A helical minibinder against Lectin 4 from Veneridae

We begin with a helical minibinder of 69 residues, which lays its second helix across Lectin 4, a protein from the Veneridae clams, while its third helix adds contacts alongside. Every structure and outcome here comes from computation, and none is measured in an assay.

The target sequence: MRVIVLTSIFLGVWSCPNGWITHESSCYHFSHDIETWAGADYMCNKMGGKLLEIETAAENAVLTPIIDSMQRNYWIGLSDVQEEGVWLWMTSNTKLSTTKFSNWLPGEPNNANGNENCAAITHATNGKWNDWHCNGDAFYACEQDKETDAIVG

The starting binder: MEIEELFKKNPKYKERFELLQRYEKYEEEFEEEIKNFKSDEDLLKLRNFEKRVELLKKFKEEIEKLIKQ

Predicted complex (target, then binder):
């Protein structure tokens, strides 16, 4: 009785959702639809994940060939809308300035016209990031960390 | 100051306000979706969404203060 329920929960928690790409302890989804940055954030959250947060050069290097092969621009979870000039990974609330990794295109973020507050990976740039208008349309990348906690299931 | 005048002089405030409005709409939709949650997966989404909603309320307060200046 009690054991059966716990076993079922544990088996369901650690696998990536169907159609998501597995790498180490994370699952990734690259959308086939376009959204504004806020729409992308909403869609990732509804799928049980978050907009992609790129924490290391190694993570970026794994994702870059995948993104480049699709020839699409993908929203990621980096923005300065909460505090002007302070780029945050929005779910972890981690300031980009405190990490050891960033991958902006040369000269970015340039805040063109004073209203480019959301980041996207641009195709054919070897995984480089650009700042764009948050109300623009792009594809989006979602991430879900693989958890073995019974609460997740 | 009128909100339109603020946005003309500060496009970044307009973008933040529009973002806030989008999250308020999504909050309404998601709250309706979770009204009848019955599973552990639904409860996890509820917890994550509640934290997102609290952040949106904080953004709303900050933007409203800026508009009232």
């Amino acid at each position: 009785m009690r054991v059966i329920v716990l076993t079922s929960i544990f088996l369901g928690v650690w696998s990536c959702p169907n159609g998501w790409i597995t790498h180490e302890s994370s699952c990734y989804h690259f959308s086939h639809d376009i959204e504004t940055w806020a729409g992308a954030d909403y869609m990732c959250n509804k799928m049980g994940g978050k907009l992609l947060e790129i924490e290391t050069a190694a993570e970026n290097a794994v994702l870059t060939p995948i993104i480049d092969s699709m020839q699409r621009n993908y929203w990621i979870g980096l923005s300065d809308v909460q505090e002007e000039g302070v780029w945050l990974w929005m779910t972890s609330n981690t300031k980009l300035s405190t990490t050891k990794f960033s991958n902006w295109l040369p000269g970015e973020p340039n805040n063109a016209n004073g209203n480019e507050n959301c980041a996207a990976i641009t195709h054919a740039t070897n995984g480089k990031w650009n700042d764009w208008h948050c109300n623009g349309d792009a594809f989006y990348a979602c991430e879900q960390d693989k958890e073995t906690d019974a609460i997740v299931g | 100051m009128e909100i339109e005048e603020l946005f003309k002089k500060n496009p970044k405030y307009k973008e933040r306000f529009e973002l806030l409005q989008r999250y308020e709409k999504y909050e309404e939709e998601f709250e309706e979706e979770i009204k009848n949650f019955k599973s552990d997966e639904d409860l996890l989404k509820l917890r994550n969404f509640e934290k997102r909603v609290e952040l949106l309320k904080k953004f709303k307060e900050e933007i409203e203060k800026l508009i009232k200046q």

Follow the second helix along the lectin. The binder's Lys12, Glu15, Arg16 and Glu18 meet target loops carrying Asp80, Val81, Glu84, Asn117, Cys134 and Asn135. Next, the binder's Leu19, Arg22, Tyr23 and Tyr26 gather around Ala38, on a target helix. Farther on, binder Glu33 pairs with target Lys46, and from the third helix Arg52 reaches target Asp41 and Thr91.

We compare each mutant with the template, meaning the best design so far. Substitutions are always in the binder, and the starting design is our first template.

1. Asp40Ser is predicted to leave the stability of the complex about the same. Position 40, in the third helix, has no lasting contact with the target as either aspartate or serine, so its charge seems to matter little. We keep the starting design.

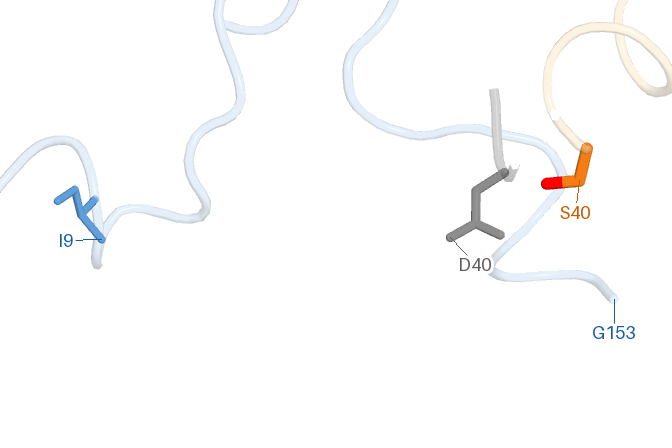
Asp40Ser with target Ile9 and Gly153, the old side chain in gray, the new one in orange and target residues in blue. Each close-up shows one of several predicted models, with close polar atoms joined by dashes; the discussion ignores those that don't recur across predictions.

2. Tyr23Glu is predicted to destabilize the complex. The tyrosine rests against target Ala38 and Asp41 and hydrogen bonds to that aspartate, whereas the mutant cannot be placed reliably on the lectin. A likely reason is that glutamate gives up the broad ring and brings a negative charge beside an acidic target residue.

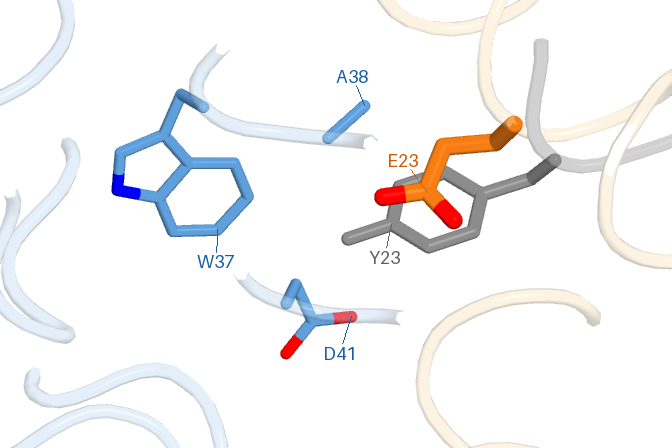
Tyr23Glu with target Trp37, Ala38 and Asp41.

3. Glu33Trp is computed to be unfavorable. Late in the second helix, the glutamate forms a salt bridge with target Lys46. With tryptophan, no dependable arrangement of the complex emerges. The lost charge, the added bulk or both could be responsible.

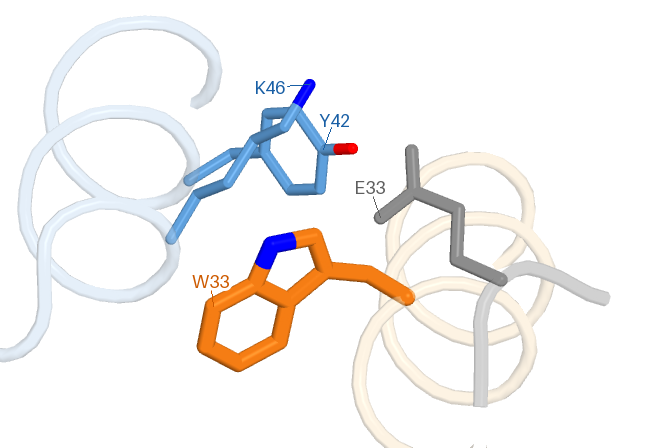
Glu33Trp with target Tyr42 and Lys46.

4. For Tyr26Lys/Asp40Asn, the prediction is a destabilized complex. Binder Tyr26 covers Ala38, Gly39 and Tyr42 on the target helix, while Asp40 has no regular partner. The mutant's position on the target is uncertain. Losing the ring is the more plausible cause, though this pair alone cannot separate the substitutions.

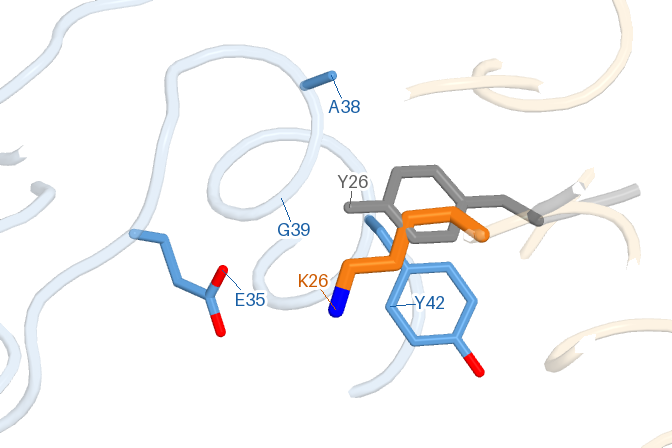
Tyr26Lys with target Glu35, Ala38, Gly39 and Tyr42.

5. Tyr26Arg/Glu41Gly is also computed to be unfavorable, and again the binder finds no clear placement. Arginine may be a poor replacement for an aromatic ring over the largely nonpolar patch at target Ala38, Gly39 and Tyr42. Binder Glu41 has no persistent contact to lose, but glycine there could loosen the third helix.

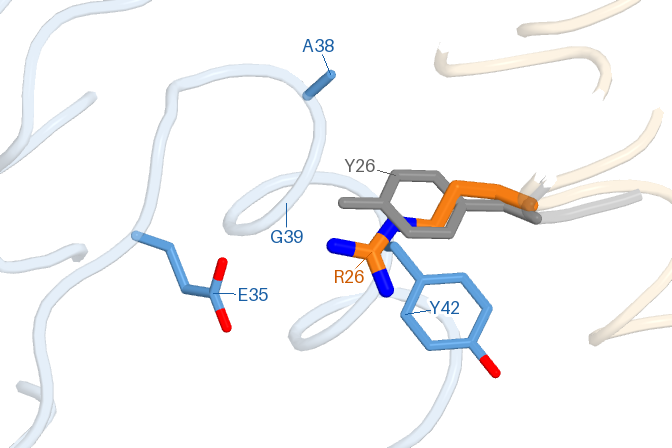
Tyr26Arg with target Glu35, Ala38, Gly39 and Tyr42.

6. Tyr26Lys/Arg52Lys is predicted to destabilize the complex. Besides removing the ring at 26, it alters the arginine that forms a salt bridge with target Asp41 and a hydrogen bond with target Thr91. Lysine keeps the charge but has less reach and fewer ways to hydrogen bond. With no trustworthy picture of the new contacts, we cannot tell whether that adds to the loss.

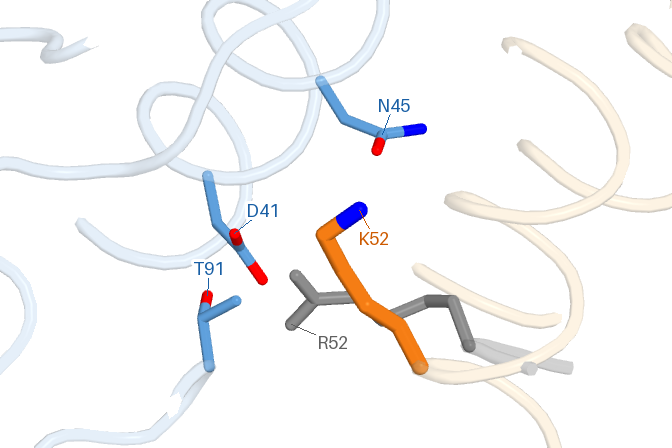
Arg52Lys, overlaid on the template's pose, with target Asp41, Asn45 and Thr91.

7. Glu18His/Arg52Ile comes out of the computation as unfavorable. In the template, Glu18 hydrogen bonds to target Asn135, and Arg52 engages target Asp41 and Thr91. How the mutant would sit is unresolved. Isoleucine cannot supply the arginine's polar bonds, and histidine may not reproduce the glutamate's, so either could contribute.

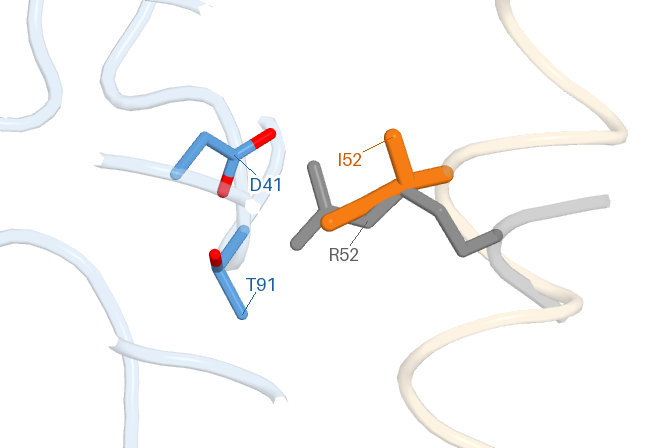
Arg52Ile, overlaid on the template's pose, with target Asp41 and Thr91.

8. Tyr26Phe/Asp40Asn is computed to be roughly neutral. Phenylalanine covers target Ala38, Gly39 and Tyr42 just as tyrosine does, binder Asn40 has no steady partner, and binder Glu33 gains some packing against target Lys46. Now compare mutant 4, which differs only in having lysine at 26. Together they suggest that this patch needs the ring and can do without the hydroxyl. The template stays as it is.

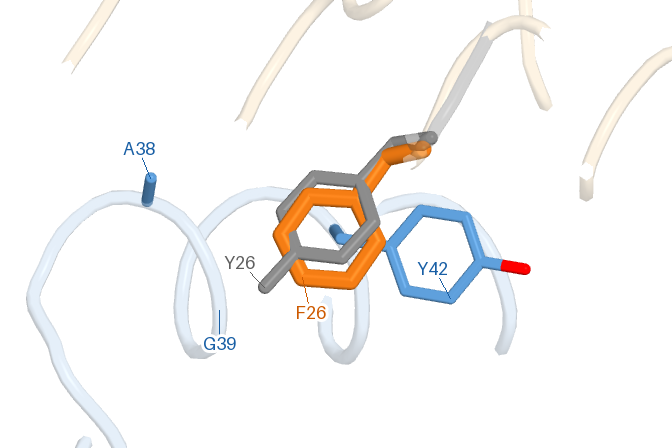
Tyr26Phe with target Ala38, Gly39 and Tyr42.

9. Arg22Gln is predicted to stabilize the complex. The arginine lies against target Thr36 and Ala38 and hydrogen bonds to target Asn135. Glutamine keeps all of this and adds a hydrogen bond to Thr36. A shorter, neutral amide, able both to donate and to accept, appears to suit these uncharged polar neighbors. This mutant becomes the template.

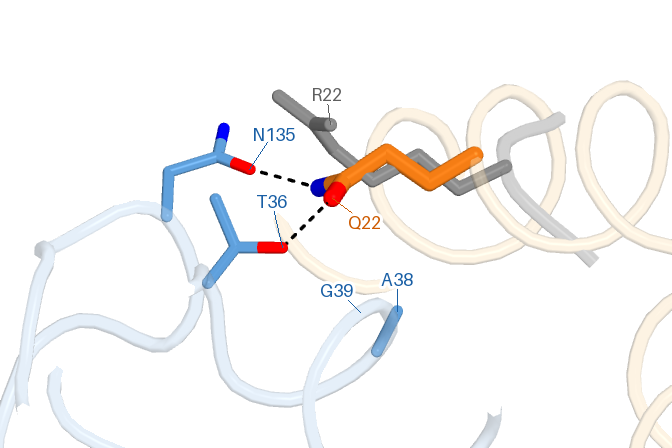
Arg22Gln with target Thr36, Ala38, Gly39 and Asn135.

10. Phe30Leu/Phe49Leu is computed to be strongly favorable. In the second helix, Leu30 touches target Tyr42 as the phenylalanine does. In the third, Phe49 lies against target Asp41, Tyr42 and Asn45, yet Leu49 holds no consistent contact. The binder shifts, bringing its Tyr23 against target Met90 and letting its Glu29 touch and hydrogen bond to target Tyr42, while some packing on target Thr36, Gly48 and Thr91 is lost. Smaller side chains may let the helices settle better, but the contacts do not readily explain so large a gain, and neither substitution is tested alone. We carry both forward.

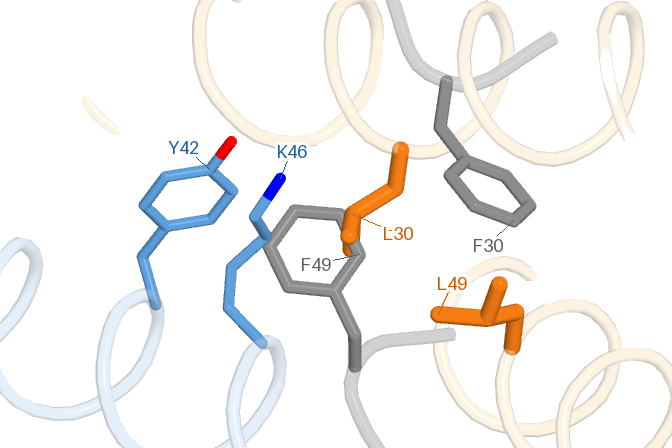
Phe30Leu/Phe49Leu with target Tyr42 and Lys46, the earlier binder overlaid on the new pose.

11. Tyr23Phe makes little difference to predicted stability. Either ring nestles against target Trp37, Ala38, Asp41 and Met90, and only the hydrogen bond to Asp41 disappears. Set beside the glutamate of mutant 2, this suggests that ring packing is what position 23 mainly provides. The template keeps its tyrosine.

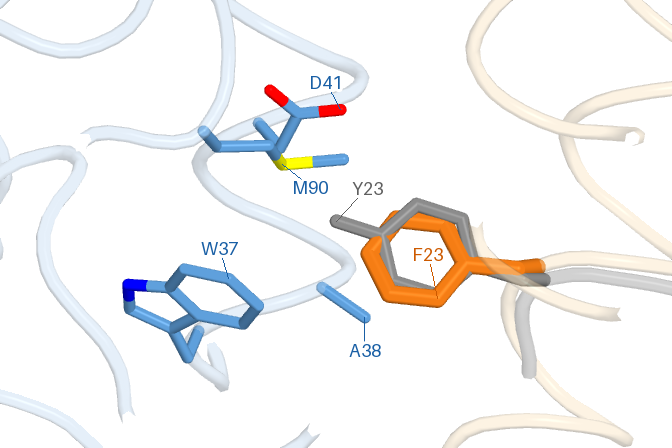
Tyr23Phe with target Trp37, Ala38, Asp41 and Met90.

12. Arg16Asn/Leu44Tyr is predicted to destabilize the complex. Binder Arg16 hydrogen bonds to the backbone of target Asp80 and Val81 and leans on that valine, whereas asparagine keeps no regular contact. In the third helix, Leu44 touches target Ala150, but tyrosine only grazes target Ser92, and the whole binder sits differently. Asparagine is probably too short to hold the loop, although the tyrosine may share the blame.

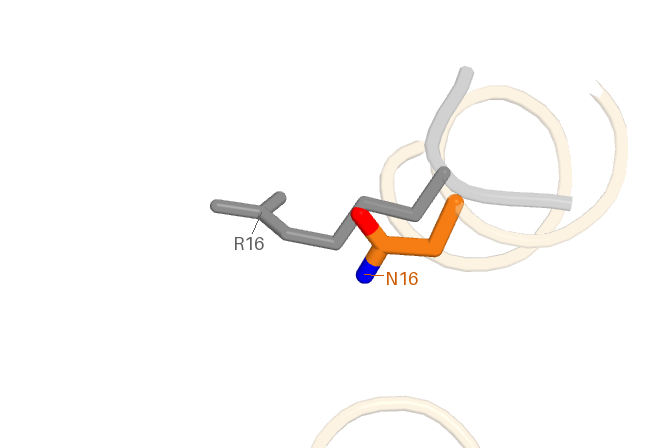
Arg16Asn, the earlier binder overlaid on the new pose, with no target residue near enough to draw.

13. Arg52Thr is computed to be strongly unfavorable. In this template the arginine hydrogen bonds to target Asn45 and Thr91. Threonine still touches Asn45 and bonds to its backbone, but the link to Thr91 is gone. So are the contacts of binder Tyr23 with target Met90 and of binder Glu29 with target Tyr42. Here position 52 changes alone, and we can infer that arginine's long reach between the target's helix and loop helps seat the binder.

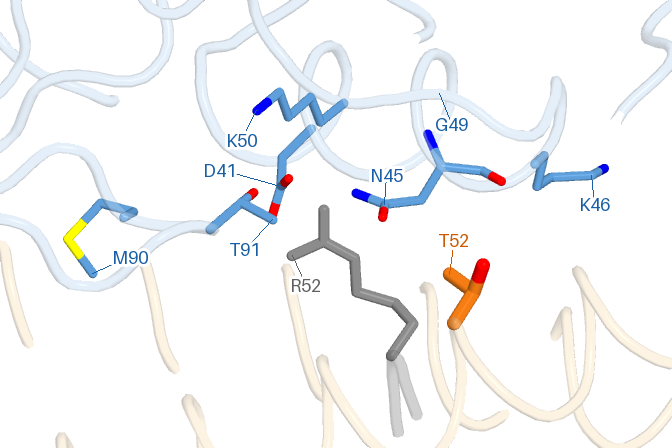
Arg52Thr with nearby target residues, including Asp41, Asn45, Met90 and Thr91.

14. With Leu19Ile/Leu55Gln, the complex is predicted to be stabilized. Isoleucine keeps the leucine's contacts with target Val81 and Cys134 but leaves target Trp37. In the third helix, Leu55 simply rests on target Met90 and Thr91. Glutamine lies against target Gln82 and Met90 and hydrogen bonds to the Met90 backbone and to target Asn93. The binder shifts again, its Arg16 gaining contact with target Glu84 and its Lys45 with target Asn45, while its Tyr23 leaves target Met90 and its Glu29 leaves target Tyr42. The glutamine's new bonds are an attractive explanation, but the isoleucine may contribute too. Both enter the template.

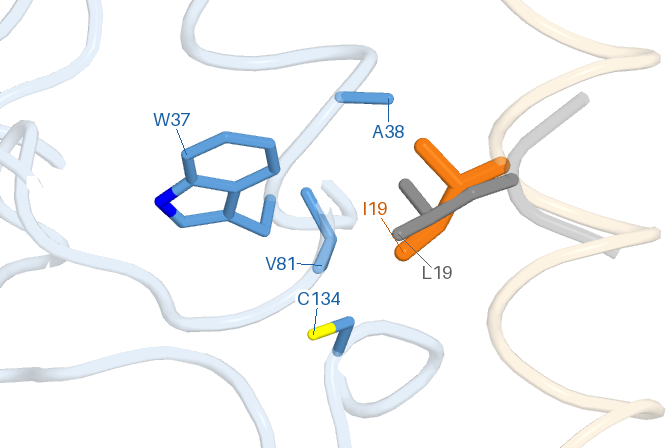
Leu19Ile with target Trp37, Ala38, Val81 and Cys134.

15. Tyr26Lys/Glu33Lys is predicted to destabilize the complex greatly. Lysine at 26 still touches target Tyr42 but no longer covers target Ala38 and Gly39. Binder Glu33 by now only brushes target Tyr42 and Lys46, and its replacement has no lasting contact. Farther away, binder Arg16 trades its links to target Asp80 and Glu84 for a bond to the backbone of target Gln82. The lost ring is again a likely cause, perhaps compounded by a positive charge near target Lys46.

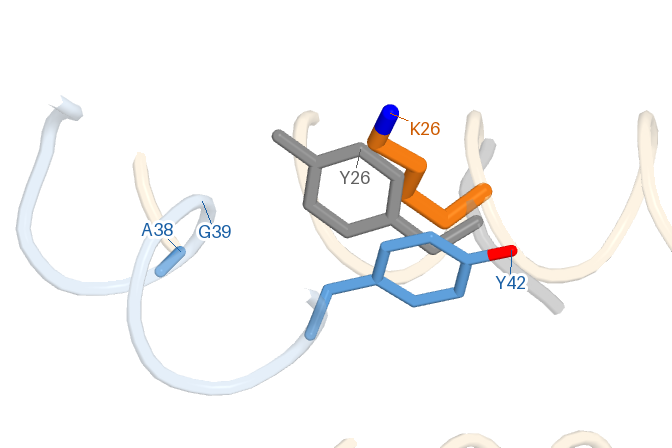
Tyr26Lys with target Ala38, Gly39 and Tyr42.

16. Glu15Thr/Leu56Val is computed to be unfavorable. The glutamate hydrogen bonds to the backbone of target Asn117 and Cys134 and to the Asn117 side chain, and also lies against target His133. Threonine retains only packing on Cys134. In the third helix, Leu56 reaches target Val81, while valine has no steady contact. The binder shifts, regaining some contacts at target Met90 and Tyr42 and losing others at target Gly114 and Glu84. Both new side chains may simply be too short, and we keep neither.

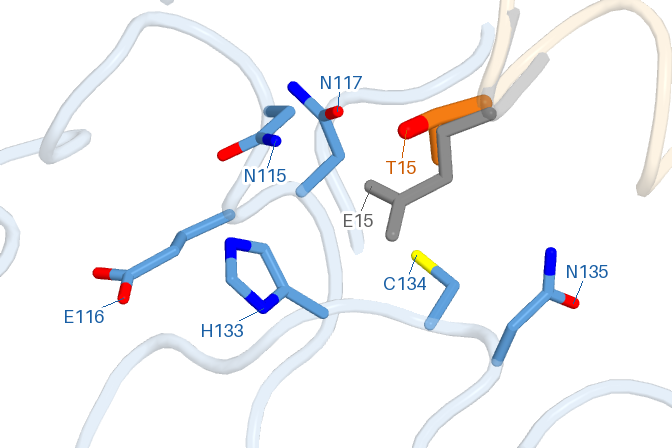
Glu15Thr with target Asn115, Glu116, Asn117, His133, Cys134 and Asn135.

The best design in the series is therefore mutant 14, which carries Leu19Ile/Arg22Gln/Phe30Leu/Phe49Leu/Leu55Gln. It is computed to be far more favorable than the starting design, and its interface is predicted with confidence.

Its sequence: MEIEELFKKNPKYKERFEILQQYEKYEEELEEEIKNFKSDEDLLKLRNLEKRVEQLKKFKEEIEKLIKQ

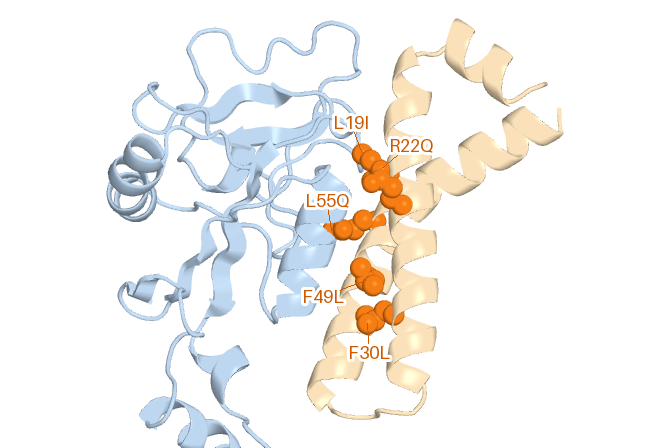
The whole final complex, with the target in pale blue, the binder in pale orange and the side chains that differ from the start as orange spheres.

So what does this lectin want from a binder? At the center, the predictions favor aromatic rings at binder positions 23 and 26, tyrosine or phenylalanine, lying over the target helix around Ala38. Beside them they favor glutamine at 22, bonding to target Thr36 and Asn135, and arginine at 52, reaching from that helix to target Thr91.

Around this center, the evidence comes from paired substitutions. The predictions favor long polar side chains that can bond to the backbone of the target's loops: glutamate at 15, arginine at 16 and glutamine at 55. The preferred design also sets the aliphatic side chains of Ile19 and Leu56 against target Val81, and has leucines in place of phenylalanines at 30 and 49. Binder position 40 appears tolerant.

The predictions argue against replacing either central ring with a charged side chain, putting tryptophan at 33, or shortening the residues that reach the target's loops, most clearly the binder's Arg52.